The site on this Immunity protein 35 domain-containing protein from Betaproteobacteria posed a mixed chemical problem: a nanobody had to accommodate both positively charged loops and a hydrophobic patch on helices.

Target sequence: MTLDLSAAKRLALEYLAEQQAQPGGVPCAIVDSRVVEDNEGWYFAYQSVEFLTTGDINASLVGNWPVFVSRDGLRVGPRRPDKLR

Starting nanobody: QVKLEESGGGLVQAGGSLRLSCAASERLFDNSLVAWFRQAPGAEREFVAVIILADGVAYYADSVKGRFTISRDNAKVTVYLQMNNLKREDTAVYFCAVDENPGFSLRAEDFDYWGQGTQVTVSS

In silico complex, binder last:
């Protein structure tokens, strides 16, 4: 089965919600203008809601690899994308 | 290889203004992050400002909000940092950096391309 972008984004949001519920987790949002697709799936860039709304650098996540969602939906989790060039 | 060249640095009195430019050797991807970082002597490199090229949305470090403006000129593939009301603590080498990979991290290690830096010195 092959997902479309909307279904893939829903899986990425579910993953982020699970991470937010962990001790020390913070609310996050996907940054839609940074989302990328390749032949394996989608990479959903995200950042803390606090940084995105306030610009407070101390609230910014660092080292937060995008949430990858495979086209079949069987792999969901952080992944460093290959370089685009 | 994308090459970045900063310009516009120099010596300025406190309260003054400078405009830094970052010119890329070739067109950047539309979704690229372009950021300015700075490093004062004996300090770690710190985030100053970032712009997302695709939509022009910008974010700033608290220390520069209201004084600095990052902008882009797609006709020249150049990013600017307008620095107003400069203070002594703004003295640093300013670096332009680009992250063309998917993600949104403002950690310096996550940026792919860097310029050589331009010195900004603010005197009283």

All structures and effects on binding were predicted computationally, and none was measured. Numbering runs sequentially along each chain, without an antibody scheme. Mutations were made in the nanobody, and each variant was compared with the parent sequence, the best design up to that point.

## Round 1: Across the loops

F29->W, D55->K and S105->M ranked far lower, with no reliable binding pose. Binder F29 had rested against target L84 and R85, and binder D55 against target S33, while binder S105 skimmed target L61 to N64. Every replacement was larger, so crowding was plausible.

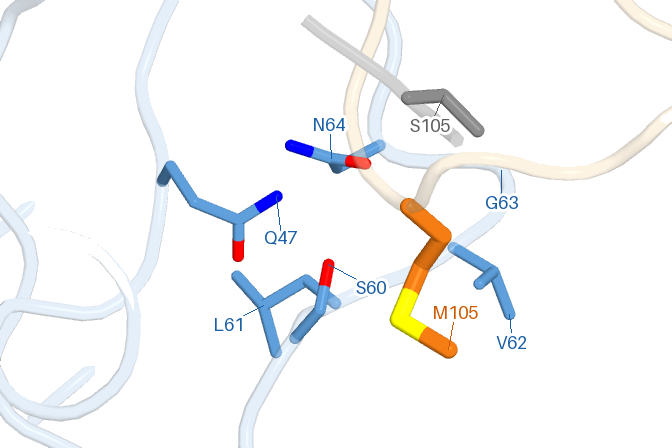
S105->M is overlaid on the parent pose near target V62 and G63, with the old side chain gray, the new orange and target residues blue. These views use one predicted model apiece and draw its polar contacts as dashes; the discussion ignores those that don't recur across predictions.

## Round 2: Hydrophobic replacements

L33->V, F104->I and R107->W ranked lower and left the pose uncertain. Binder L33 had touched target R34, binder R107 target V62, and binder F104 target V31, R34 and Q47. Disturbing any of these could have been responsible.

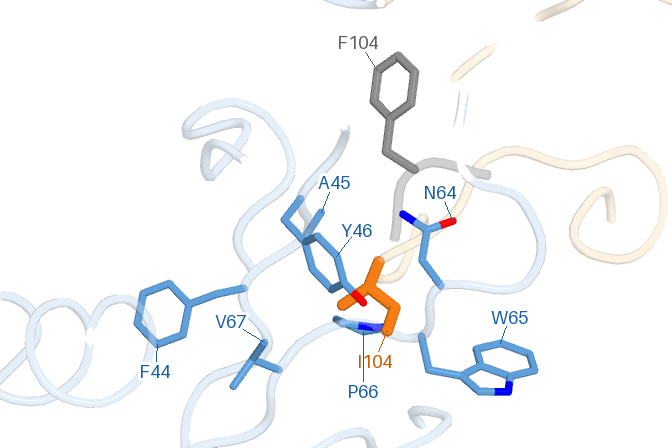
F104->I is overlaid on the parent pose near target Y46 and N64.

## Round 3: Aliphatic residues

The variant with L28->I, G103->L and F104->L ranked lower and could not be placed reliably. Binder L28 had been peripheral, but the G103 backbone had hydrogen-bonded to target R34. Leucines may have restricted that backbone or poorly replaced the neighbouring ring.

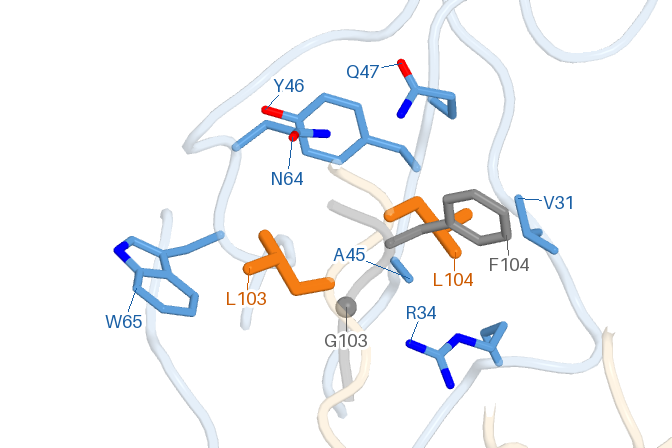
F104->L and G103->L appear with target V31, R34 and Q47.

## Round 4: Position 26

Alone, E26->R ranked lower, without a dependable pose. The glutamate had formed a salt bridge with target R85, so the mutation probably turned attraction into repulsion.

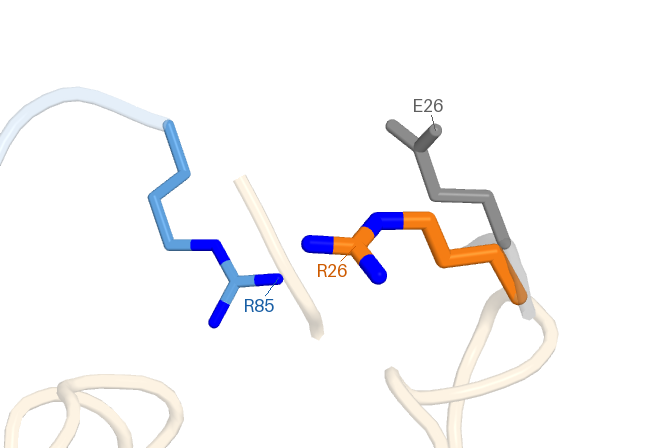
E26->R appears beside target R85.

## Round 5: Positions 101 and 102

Together, N101->M and P102->N ranked higher and entered the parent sequence. Binder N101 had contacted target R34 and K83, and binder P102 target V36 and P81. Methionine now covered target P81, while the new asparagine hydrogen-bonded to target R80. Binder D99 and E100 also gained backbone hydrogen bonds to target R34. Removing proline may have let the loop settle, although neither mutation was tested alone.

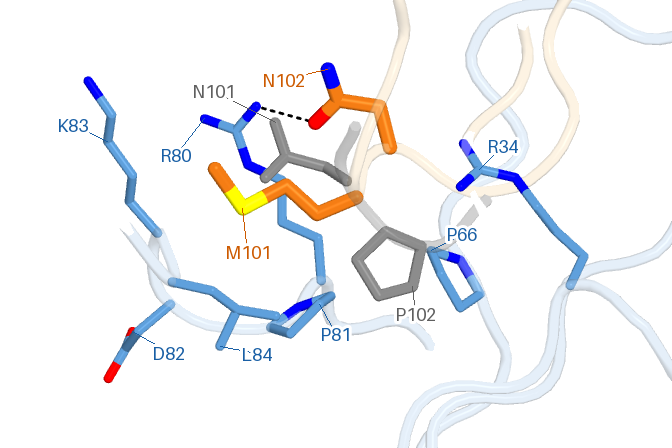
N101->M and P102->N appear with target R80 and P81.

## Round 6: Moving a charge

E100->Q with G103->E ranked lower. Binder position 103 exchanged its backbone hydrogen bond to target R34 for a salt bridge with target R80. Glutamine, however, kept none of binder E100's contacts with target R34 and R85, and binder V2, E26 and R27 lost interactions with that same R85. The new bridge apparently could not compensate.

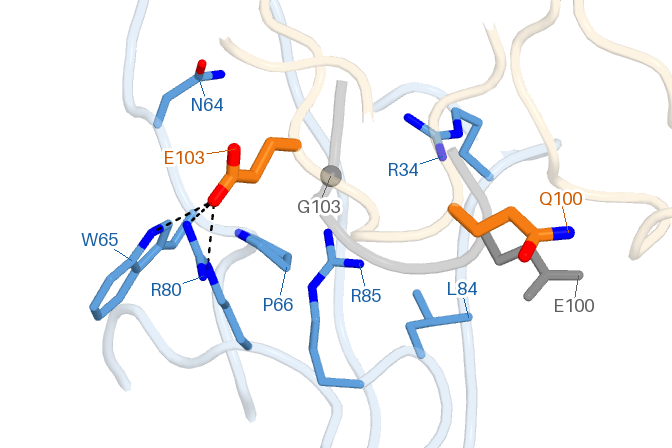
G103->E and E100->Q appear with target R34, R80 and R85.

## Round 7: Positions 100 and 101

Pairing E100->L with M101->S lowered the ranking. Leucine could not sustain the salt bridge to target R85, and serine only grazed target P81, where methionine had packed. Binder R27 also lost its backbone hydrogen bond to target R85.

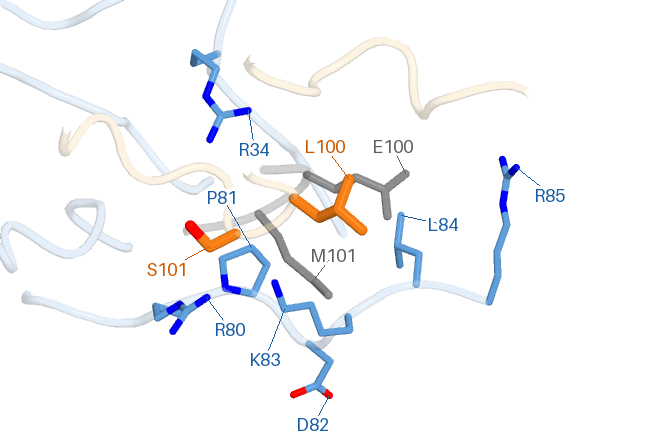
M101->S and E100->L appear with target P81 and R85.

## Round 8: Smaller side chains

N31->A and F104->S ranked lower. Alanine preserved the contacts with target R34. Serine hydrogen-bonded to the backbone of target Y46 but gave up the ring's packing against target V31, Q47, F51 and L52, the likelier source of the decline.

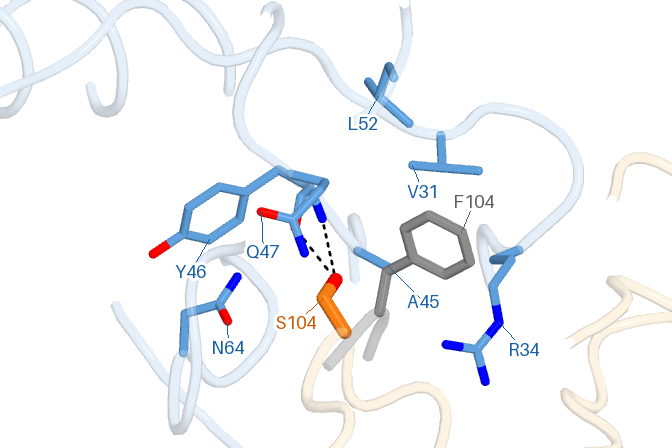
F104->S appears with target V31, Y46 and Q47.

## Round 9: Positions 28, 52 and 106

With L28->I, I52->V and L106->K, the design ranked far lower and lacked a reliable pose. Binder I52 had touched target S33, and binder L106 had lain against target F51 and I57. Charge on that hydrophobic patch seemed more suspect than the conservative mutations.

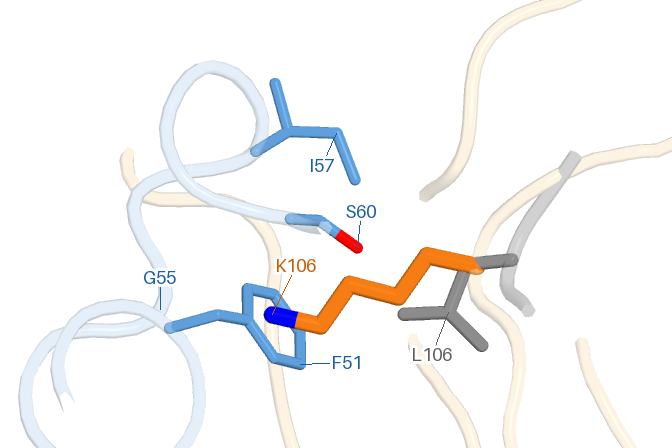
L106->K is overlaid on the parent pose near target F51 and I57.

## Round 10: Positions 31, 100 and 107

N31->T, E100->L and R107->E ranked far lower, leaving the pose unresolved. In the parent sequence, these positions had contacted target R34, R85 and V62, respectively. Leucine again removed a salt-bridging acid, but its share of the decline was unknown.

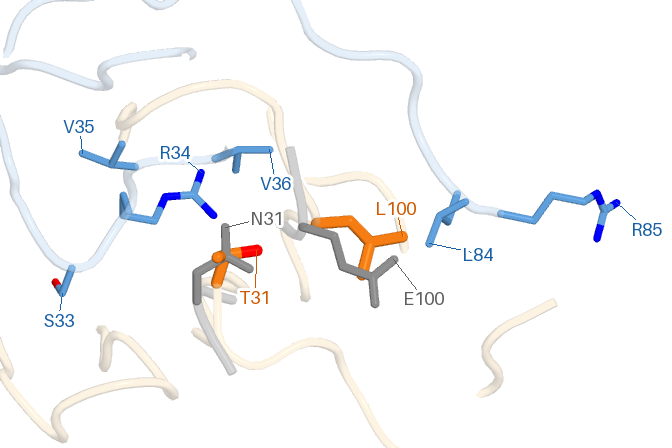
N31->T and E100->L appear with target R34, V36 and R85.

## Round 11: Positions 33 and 105

The L33->N and S105->T variant ranked far lower and had no trustworthy placement. Binder L33 had leaned on target R34, and binder S105 had hydrogen-bonded to the backbone of target G63. Lost nonpolar surface or crowding by threonine's methyl group could have contributed.

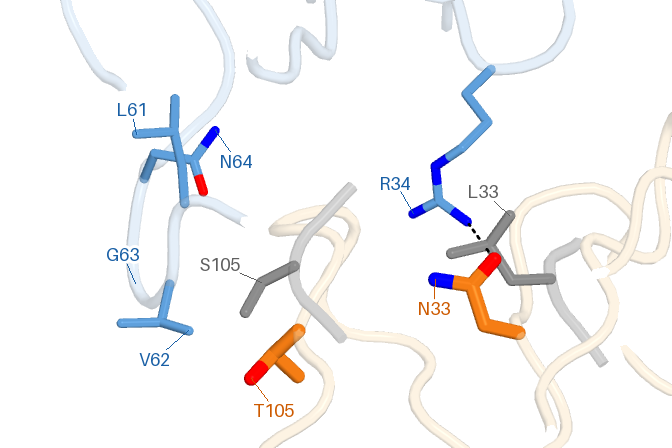
S105->T and L33->N appear with target R34 and G63.

## Round 12: Positions 55, 99 and 104

D55->E, D99->S and F104->M ranked far lower, with an uncertain pose. Binder D55 had hydrogen-bonded to target S33, and binder D99 had formed a salt bridge with target R34. Because the aromatic ring disappeared too, no single cause could be assigned.

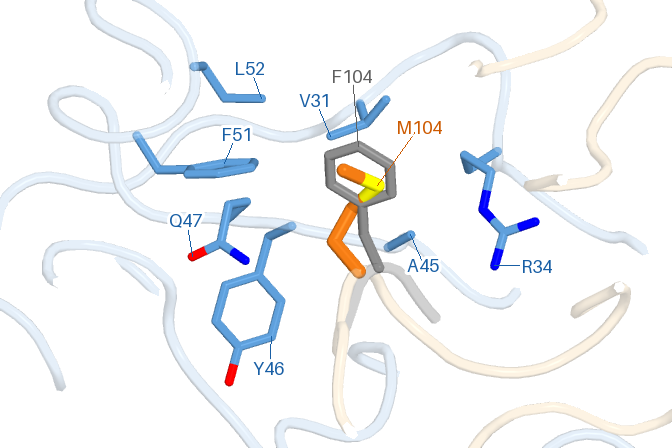
F104->M appears with target V31, Q47 and F51.

## Round 13: Position 33

By itself, L33->P ranked far lower and yielded no dependable pose. Proline may have removed leucine's packing against target R34, distorted the binder backbone, or both.

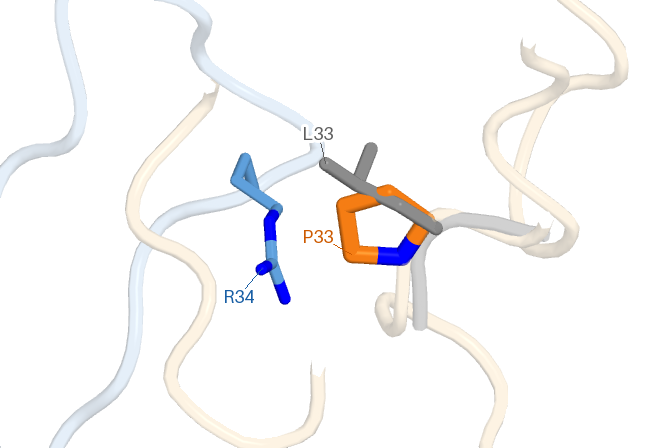
L33->P is overlaid on the parent pose beside target R34.

## Round 14: Tryptophan and aspartates

Combining Y59->W, N102->D and G103->D lowered the ranking. Tryptophan retained tyrosine's packing on target F51 and L52, while binder D102 and D103 formed salt bridges with target K83 and R80, respectively. Yet binder V2, F29 and E100 lost contacts with target R85, L84 and R34, respectively. As in round 6, new charge pairs apparently came at the expense of existing contacts.

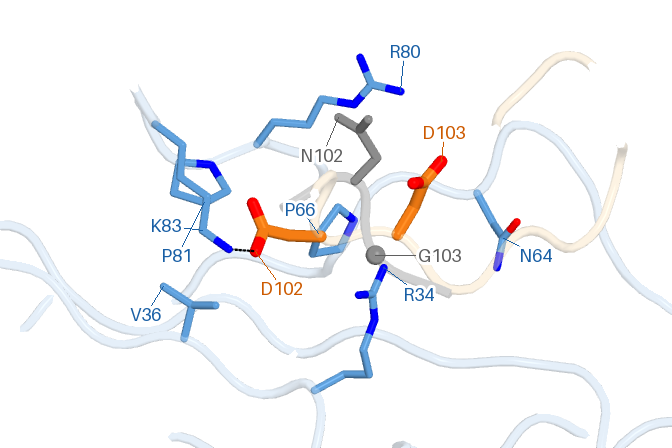
N102->D and G103->D appear with target R80 and K83.

## Round 15: Position 106

L106->F ranked about level with the parent sequence and was not retained. Phenylalanine met target F51 and I57 just as leucine had, suggesting that this patch accepted either hydrophobic shape.

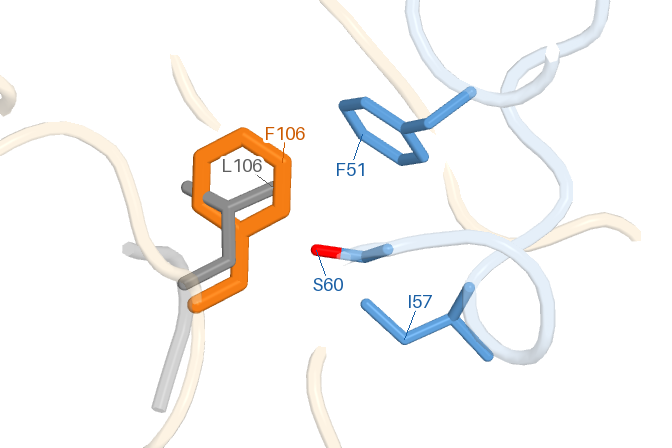
L106->F appears with target F51, I57 and S60.

## Round 16: Position 31

On its own, N31->T ranked far higher and was carried forward. Threonine kept the backbone hydrogen bond and packing with target R34 and also reached target V36, while binder M101 gained contact with target V36 and Y43. Its branched side chain probably filled out a hydrophobic cluster better than asparagine or alanine. The decline in round 10 therefore seemed to stem from the accompanying mutations.

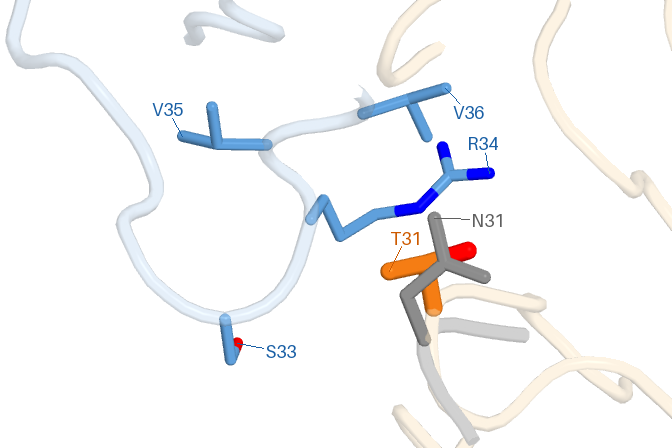
N31->T appears with target R34 and V36.

## Round 17: Glutamates

R27->E, I52->E and F104->E ranked far lower, without a reliable pose. Binder R27 had made a backbone hydrogen bond to target R85, and binder I52 had touched target R34. Replacing binder F104 with a charge near target V31 and F51 was probably costly, despite the nearby arginines.

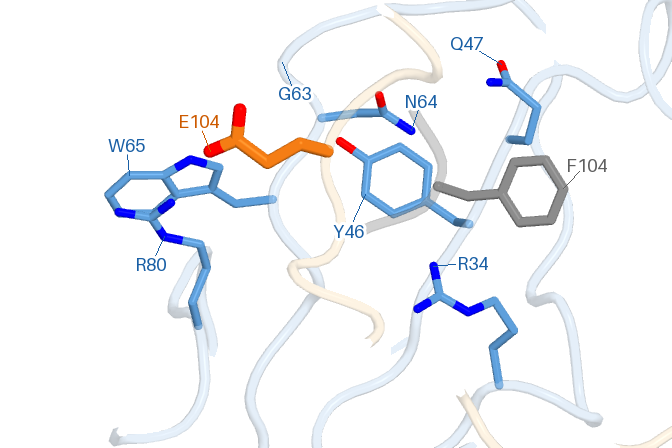
F104->E is overlaid on the parent pose near target R34, Q47 and N64.

## Round 18: Positions 54, 57 and 111

A54->G, V57->K and F111->Y ranked higher and were kept. Only the alanine had brushed the target, at S33, and none of the replacements made steady contact. Binder L106 gained target S60, whereas binder M101 lost target Y43 and binder S105 lost target V62 and G63. These contacts did not explain the improvement.

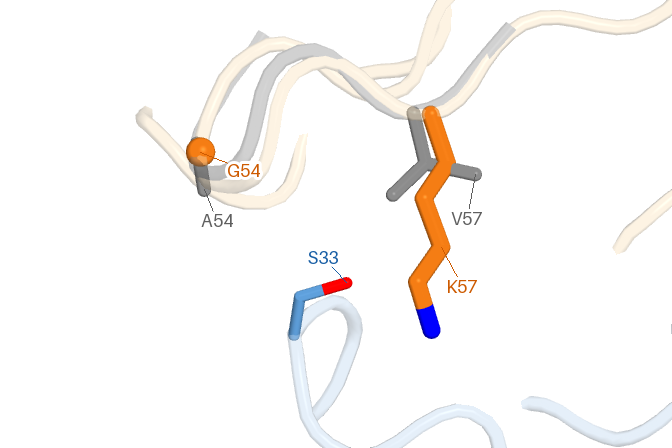
A54->G and V57->K appear with target S33.

## What the predictions favored

The best design combined N31->T, A54->G, V57->K, N101->M, P102->N and F111->Y. It ranked far higher than the start, with a confidently predicted interface.

Final nanobody: QVKLEESGGGLVQAGGSLRLSCAASERLFDTSLVAWFRQAPGAEREFVAVIILGDGKAYYADSVKGRFTISRDNAKVTVYLQMNNLKREDTAVYFCAVDEMNGFSLRAEDYDYWGQGTQVTVSS

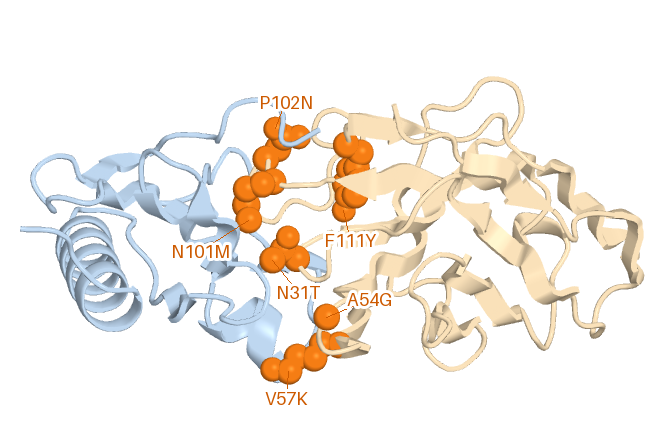
The final complex shows the target in pale blue and the binder in pale orange, with mutated side chains as orange spheres.

The predictions favored a binder organized around target R34 and R85. Acidic binder E26 and E100 paired with target R85, while target R34 received a salt bridge from binder D99, packing from binder L33, and backbone hydrogen bonds from binder T31, D99, E100 and G103.

Nonpolar surfaces were best matched by threonine at binder 31 and methionine at 101 against target V36, an aromatic ring at binder 104 against target V31 and F51, and leucine or phenylalanine at binder 106 against target F51 and I57. Every variant lacking binder F104 ranked lower, though none isolated that change.

The predictions disfavored charge reversal at binder 26 and proline at 33. Combined mutations also argued against removing the acids at binder 99 and 100, enlarging glycine 103, or charging positions 104 and 106. Extra salt bridges were not favored when established contacts were lost with them.